The target was a small bacterial metal-binding protein, and the binder was an antibody Fv with a heavy chain (HC) and a light chain (LC).

Target sequence: MTSIHGHEVLTMMLSNGQSWTIDRLVAAIDEKFGREARFHTCSQEGMTARELVDFLAARGKFIPVEEGFVTHKSKICNH

Starting Fv: VH: QVQLKESGPGLVAPSQSLSITCTVSGFSLTDRAVHWVRQPPGKGLEWLGIILPAGLKLYDSALMSRLSISKDNSKSQVFLKMNSLQSTDTAMYYCASPPGFGSTNLPYWGQGTLVTVSA VL: DVLMTQTPLSLPVSLGDQASISCRSSQILVDSDGYLFFEWYLQKPGQSPKLLIYKVSNRFSGVPDRFSGSGSGTDFTLKISGVEAEDLGVYYCFQSLDLTYTFGGGTQLEIK

The two are predicted to dock like this:
């Protein structure tokens, strides 16, 4: 199974212009990529969907809003 | 109210393993990361590693071959293990946590537990 | 690895003086959207470290306004206007850029 780059998750978050909670984001990732998918970034490999969400949040890729969080095009790196 | 408390063995012989427990309250380990930091006597702070809410772990690159972080969410406990102890591992050991999901700053610290590595 | 170099290592002051502590990182700690991966901590004698400044310049709750942080890129400064006795201790800079965190070596603020 091919590993999916975390950029694809950030791109998915942007496509509908909605805010996210952790649970809704993990569910959307599972729906789009499958529950068995694994994710990577430049510095981490083999992450589950929830591990990826934790990693992206800790890297400042999410912007808090009143009922959850969003991302922004500028948060997507080429790495 | 957020609290963290370290519990460790005190005195450990060289070449043995260190095990320290950080017990947390006021938040769930499924919501916040926990960091480990140490401070040798008279010296500066040294970051050791982090465990994220879903269990992803990252370690200081120089120590990663000897470090292991794990947790038990239901017991609100985070564990640090370090193998092959030397006298230079004598330090005050702290656990610390951010204020919430996605934060990287560390406003909450335990009081620390001193571990002395001596024959 | 991100190296964090603090200067000076020791800073003797008189009460009421202004103090200035510098920290230099080996990598840029600000991304293109302004996210800032830099903090200051104070450790008073016999205590755990405590957060003073996050995101370069934001004072944490309860931190007096005599503390101010500034900087960009690789160069960062903590200033203390009108040093008080409770400010004495060791100051550490800290980076969180890539989830492999690094403290600076510390600056001891002490009375002349």
């Amino acid at each position: 199974m091919t590993s999916i780059h975390g950029h694809e998750v950030l791109t998915m978050m942007l496509s509908n212009g909605q805010s996210w909670t952790i649970d809704r984001l993990v569910a959307a990732i599972d729906e789009k990529f499958g529950r068995e998918a694994r994710f990577h970034t430049c510095s981490q490999e083999g992450m589950t969907a929830r591990e990826l969400v934790d990693f992206l949040a800790a890297r400042g890729k999410f912007i808090p809003v009143e009922e959850g969080f969003v991302t922004h095009k500028s948060k997507i790196c080429n790495h | 109210q957020v609290q963290l408390k370290e519990s460790g063995p005190g005195l450990v012989a060289p070449s043995q393993s260190l095990s320290i427990t950080c017990t947390v309250s006021g938040f769930s380990l499924t919501d916040r990361a926990v960091h480990w930091v140490r401070q040798p006597p008279g010296k500066g702070l040294e970051w050791l590693g982090i465990i994220l809410p879903a269990g992803l772990k990252l370690y200081d690159s120089a120590l990663m071959s000897r470090l292991s972080i794990s947790k038990d969410n239901s017991k609100s406990q985070v564990f640090l293990k370090m193998n092959s102890l030397q006298s230079t591992d004598t330090a005050m050991y702290y656990c610390a946590s951010p204020p919430g999901f996605g934060s990287t700053n560390l406003p909450y610290w335990g009081q620390g537990t001193l571990v002395t590595v001596s024959a | 690895d991100v190296l964090m170099t603090q200067t000076p290592l020791s800073l003797p002051v008189s009460l009421g003086d202004q103090a200035s502590i510098s920290c230099r990182s080996s990598q840029i700690l600000v991304d293109s959207d302004g996210y800032l991966f830099f903090e200051w901590y104070l450790q008073k004698p016999g205590q755990s470290p405590k957060l003073l400044i996050y995101k370069v310049s934001n004072r944490f709750s309860g931190v007096p306004d005599r503390f101010s942080g500034s900087g960009s890129g690789t160069d960062f400064t903590l200033k203390i206007s009108g040093v008080e006795a409770e400010d004495l201790g060791v100051y550490y800079c800290f980076q969180s850029l890539d989830l492999t965190y690094t403290f600076g070596g510390g600056t001891q603020l002490e009375i002349k």

The site centred on a helical stretch of the target from R50 to R59, where charged residues mixed with nonpolar V53, F55, A57 and A58. Around it lay I22, loop residues S43, Q44, M47, G60 and K61, and the C-terminal region near K75. Numbering is sequential along each chain, not a standard antibody scheme, and residues without an HC or LC label belong to the target.

All structures and outcomes here were predicted by computer, and none was tested experimentally. Each candidate was compared with the baseline, the best design up to that point.

## Candidate 1: HC L52Y

HC L52, in CDR-H2, lay against D54. Replacing it with tyrosine was computed to be strongly unfavorable. No reliable binding pose emerged, so there were no contacts to explain the result.

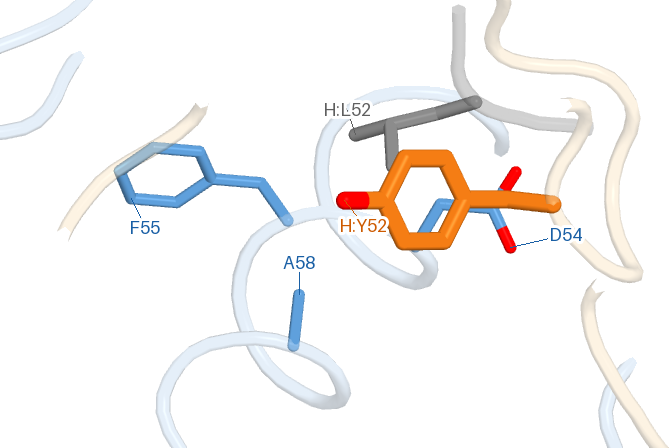
HC L52Y, with the old side chain in gray, the new one in orange, and target D54, F55 and A58 in blue. These views use one predicted model apiece and draw its polar contacts as dashes; the discussion ignores those that don't recur across predictions.

## Candidate 2: HC F101M

In CDR-H3, HC F101 rested on a hydrophobic patch formed by I22, V53, A57, F62 and F69. Methionine was computed to be highly unfavorable, and the complex could not be placed with confidence. A flexible chain probably could not substitute for a broad, rigid ring.

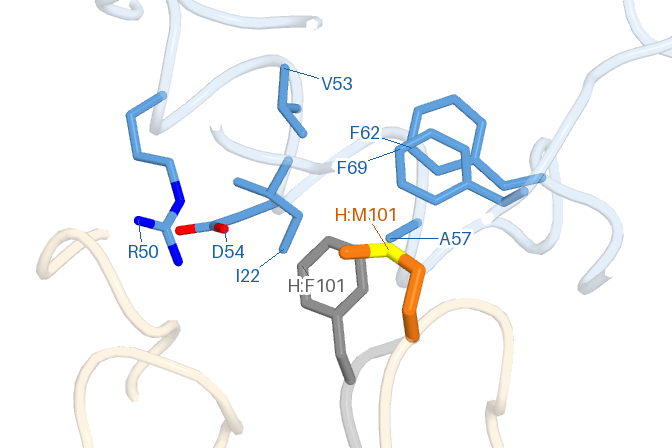
HC F101M with target I22, V53, A57, F62 and F69.

## Candidate 3: LC F37L

LC F37, in CDR-L1, only grazed R59. The mutation to leucine was computed to be neutral and was not kept. Leucine brushed G60, LC Y35 moved from G60 to I63, and LC D31 gained a salt bridge with K75. The ring apparently contributed little in this pose.

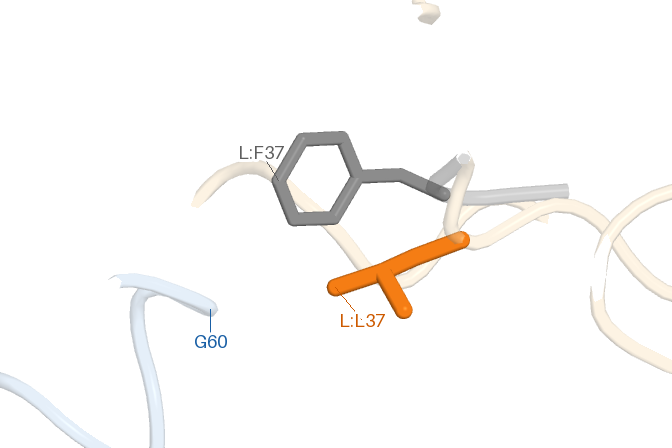
LC F37L with target G60, the old binder superimposed on the new pose.

## Candidate 4: LC L99K

LC L99, in CDR-L3, contacted F55, A58 and R59. Lysine was computed to make little difference, so the baseline stood. The new side chain lay against S43, while HC L58 picked up F55, perhaps offsetting the lost packing.

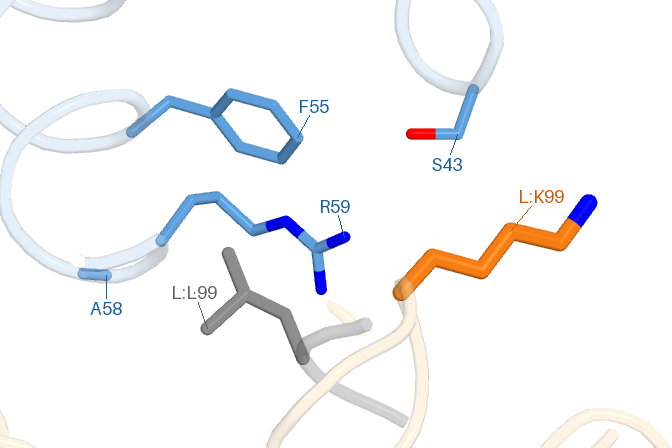
LC L99K with target S43, F55, A58 and R59.

## Candidate 5: LC L99Y

Tyrosine next replaced the same leucine beside F55, A58 and R59. This was computed to be very unfavorable and gave no dependable pose. The ring may have been too bulky and rigid for the space.

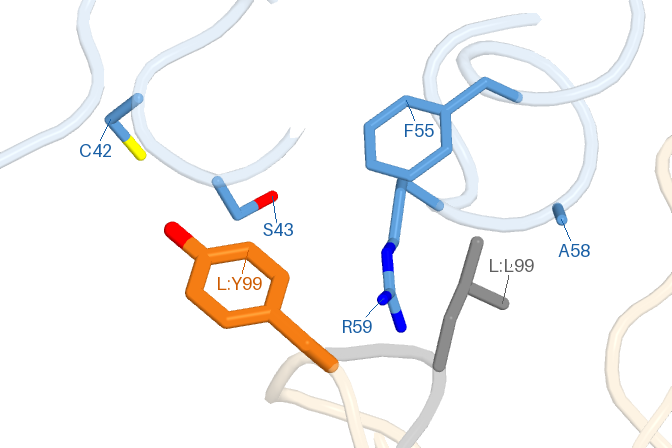
LC L99Y with target C42, S43, F55, A58 and R59.

## Candidate 6: LC L99D

Aspartate offered a short, acidic alternative to the leucine's packing on F55, A58 and R59. It was computed to be favorable and entered the baseline. LC D99 touched and hydrogen-bonded to S43, and neighbouring LC D98 gained a backbone hydrogen bond with R59. A compact polar group seemed to suit this loop surface.

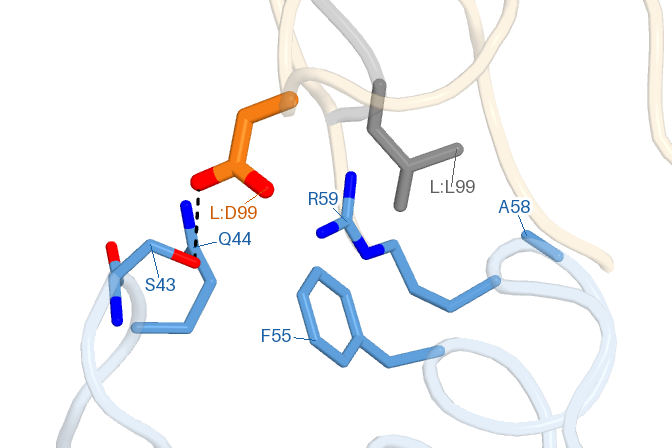
LC L99D with target S43, Q44, F55, A58 and R59.

## Candidate 7: HC L52F

HC L52, still against D54, became phenylalanine. The mutation was computed to be favorable and was carried forward with LC L99D. The ring kept D54 and reached A58, probably covering more of the helix. Tyrosine's very different result suggested that a hydroxyl fitted poorly here, although it had been tried on an earlier baseline.

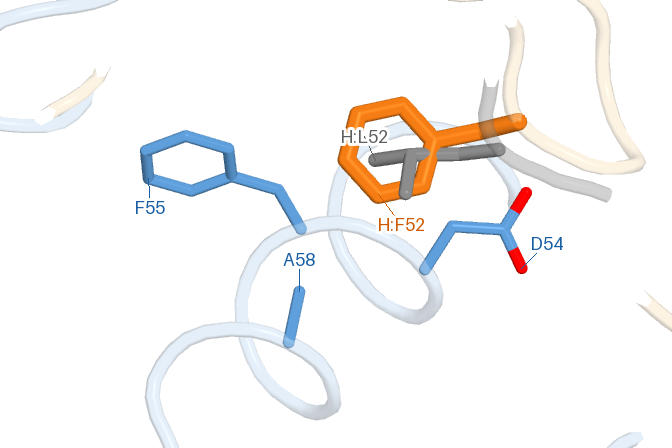
HC L52F with target D54, F55 and A58.

## Candidate 8: HC F101Y

This mutation added a hydroxyl to the ring on I22, V53, A57, F62 and F69. Computed to be roughly neutral, it was not adopted. Tyrosine packed against I22, D54 and A57 and hydrogen-bonded to D54 and the V53 backbone, but gave up F62 and F69. Elsewhere, LC D33 traded S74 for a salt bridge with K61, and HC T30 lost its backbone hydrogen bond with R50. Polar gains may have balanced the losses, with the aromatic ring preserved.

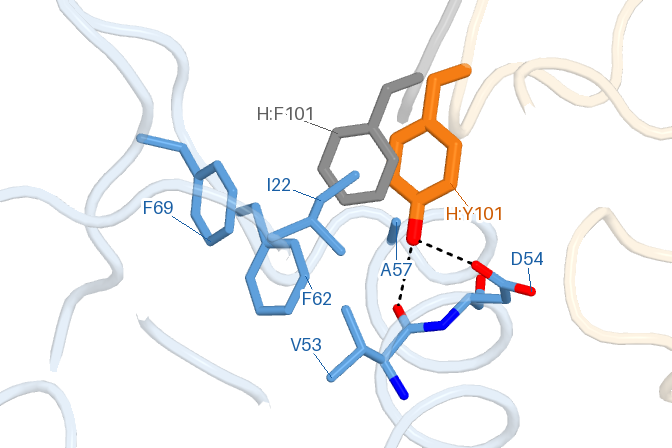
HC F101Y with target I22, V53, D54, A57, F62 and F69.

## Candidate 9: LC D99E

In the current baseline, LC D99 hydrogen-bonded to S43 and Q44 and touched F55. Lengthening it to glutamate was computed to have no clear effect, and aspartate stayed. Glutamate only packed against S43, while LC D33 again exchanged S74 for K61. The hydrogen bonds at LC position 99 therefore seemed dispensable.

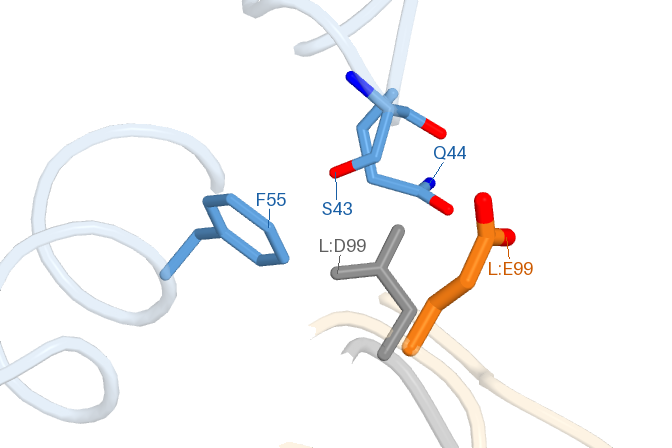
LC D99E with target S43, Q44 and F55.

## Candidate 10: LC S32T

LC S32, in CDR-L1, made only glancing contact with S74. Threonine was computed to be neutral, leaving the baseline unchanged. It formed no consistent target contact, so the position was probably too peripheral for an extra methyl to matter.

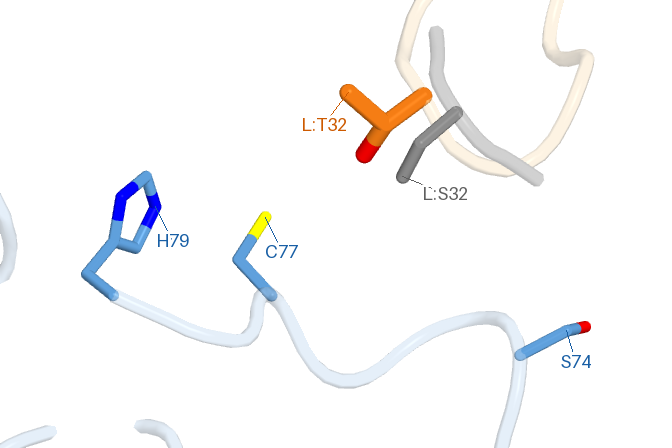
LC S32T with target S74, C77 and H79.

## Candidate 11: LC F37W

By now LC F37 rested against R59. Enlarging it to tryptophan was computed to be unfavorable. The indole touched A58, R59 and G60, but LC D31 lost its salt bridge with K61. The extra bulk may have disturbed CDR-L1, costing more than the wider contact gained.

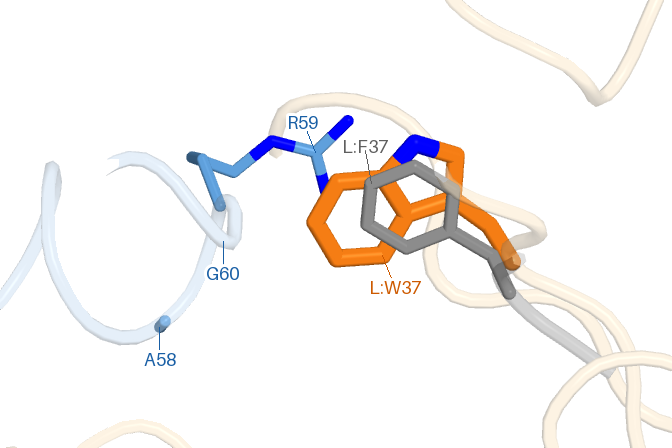
LC F37W with target A58, R59 and G60.

## Candidate 12: HC A54L

HC A54, in CDR-H2, touched R50 and E51 and made a backbone hydrogen bond with target D54. Leucine was computed to be favorable and joined the baseline. It kept that bond and packed against I22, R50, V53 and D54. HC G55 and HC L56 also gained backbone hydrogen bonds with D54, although HC T30 lost R50, HC P53 lost D54 and HC F101 lost V53. Leucine probably filled hydrophobic space beyond alanine's reach and reseated the loop on the helix.

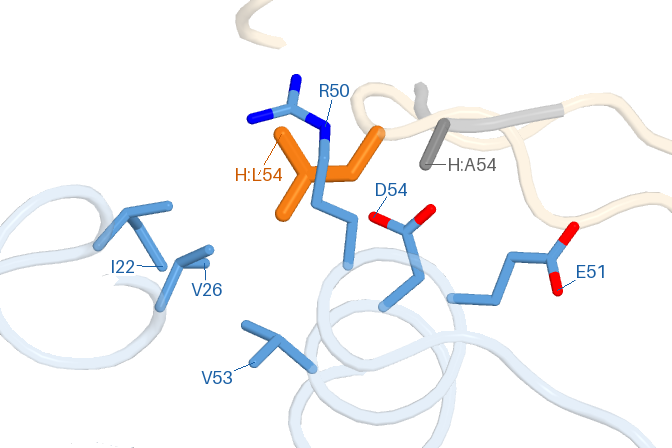
HC A54L with target I22, V26, R50, E51, V53 and D54.

## Candidate 13: HC L56H

HC L56 lay across M47, E51, D54 and F55, with its backbone hydrogen-bonded to D54. A histidine there was computed to be strongly unfavorable. It retained most of these contacts and added a hydrogen bond to Q44, but lost F55. Nonpolar packing on F55 may have mattered more, though the contacts hardly explained so large a drop.

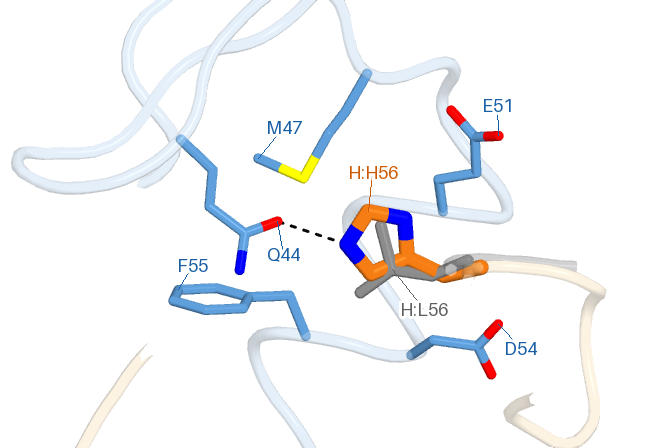
HC L56H with target Q44, M47, E51, D54 and F55.

## Candidate 14: HC L56V

Valine shortened the same leucine on M47, E51, D54 and F55. This too was computed to be highly unfavorable, and no trustworthy pose was found. Taken with histidine, the result suggested that the position needed both leucine's reach and its nonpolar character.

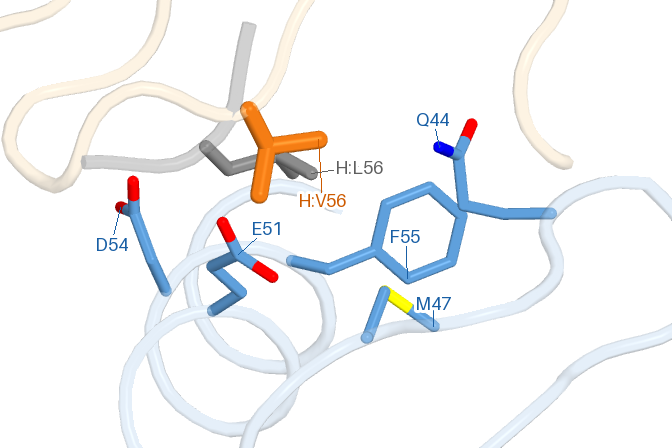
HC L56V with target Q44, M47, E51, D54 and F55.

## Candidate 15: HC L54F

HC L54 sat among I22, R50, V53 and D54. Phenylalanine was computed to be unfavorable, so leucine remained. The ring kept the other contacts but missed V53, and LC D98 lost its salt bridge with R59. A flat ring probably fitted this recess less well than a branched chain.

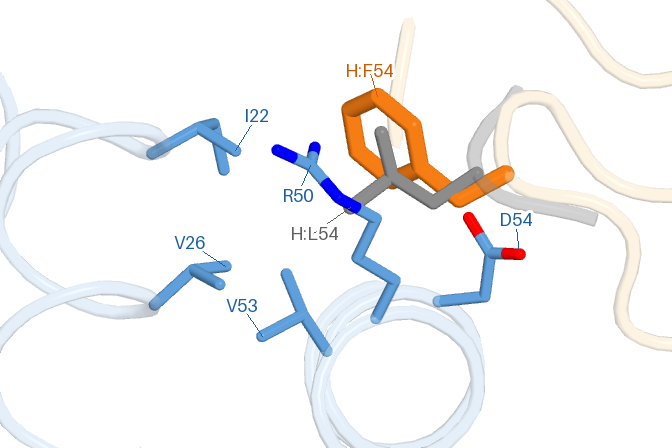
HC L54F with target I22, V26, R50, V53 and D54.

## Candidate 16: LC D99S

At this stage LC D99 simply packed against Q44. Serine was computed to be about equivalent and was not retained. It made only faint contact with S43 and Q44. Negative charge thus seemed unnecessary, and the earlier gain may have come largely from replacing leucine with a smaller polar residue.

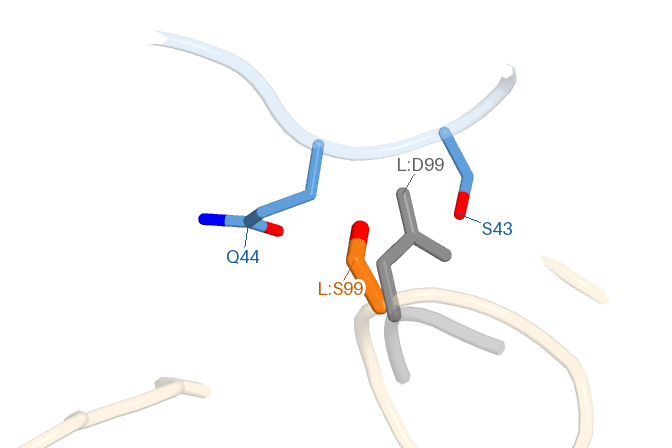
LC D99S with target S43 and Q44.

## Candidate 17: HC F52K

Lysine replaced the HC F52 ring lying on D54 and A58. The mutation was computed to be severely unfavorable, and the pose became uncertain. Although lysine could in principle pair with D54, the position appeared to need nonpolar packing.

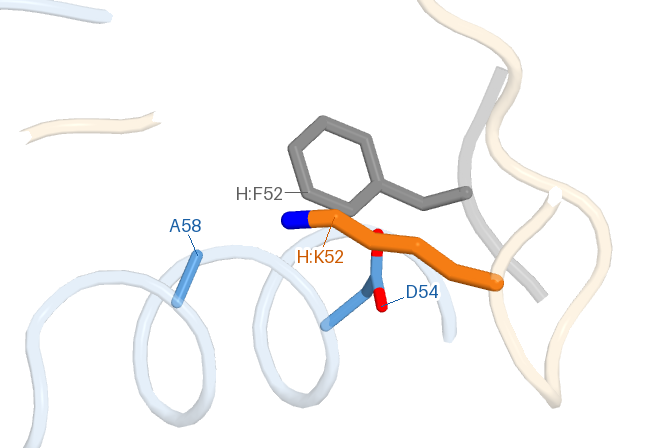
HC F52K with target D54 and A58.

## The final design

The best design carried HC L52F/A54L and LC L99D. It was computed to be far more favorable than the start, with a confidently predicted interface.

Final Fv: VH: QVQLKESGPGLVAPSQSLSITCTVSGFSLTDRAVHWVRQPPGKGLEWLGIIFPLGLKLYDSALMSRLSISKDNSKSQVFLKMNSLQSTDTAMYYCASPPGFGSTNLPYWGQGTLVTVSA VL: DVLMTQTPLSLPVSLGDQASISCRSSQILVDSDGYLFFEWYLQKPGQSPKLLIYKVSNRFSGVPDRFSGSGSGTDFTLKISGVEAEDLGVYYCFQSLDDTYTFGGGTQLEIK

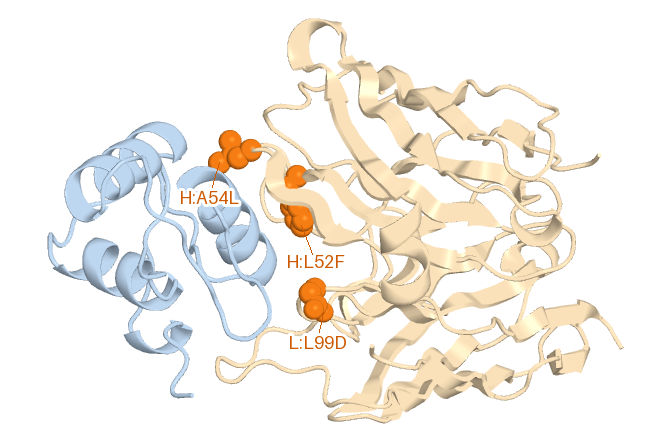
The whole final complex, with the target in pale blue, the binder in pale orange, and side chains that differ from the start as orange spheres.

## What this target wanted

The predictions favored a nonpolar CDR-H2 fitted closely to the helix, with the backbone of HC positions 54 to 56 hydrogen-bonded to target D54. The preferred side chains were phenylalanine at HC 52 over D54 and A58, leucine at HC 54 reaching I22 and V53, and leucine at HC 56 spanning M47 and F55. HC 101, beside I22 and A57, did best with an aromatic ring, either phenylalanine or tyrosine.

The light chain met the target's basic residues in the final model: LC D31 paired with R59 and K61, LC D33 with K61 and K75, and LC D98 with R59. These aspartates were never mutated, so their individual value remained untested. Near S43 and Q44, the predictions favored a polar residue at LC 99, with aspartate, glutamate and serine performing alike.

The choices predicted to be worth avoiding were tyrosine or lysine at HC 52, histidine or valine at HC 56, methionine at HC 101, and large rings at HC 54 (phenylalanine), LC 37 (tryptophan) and LC 99 (tyrosine).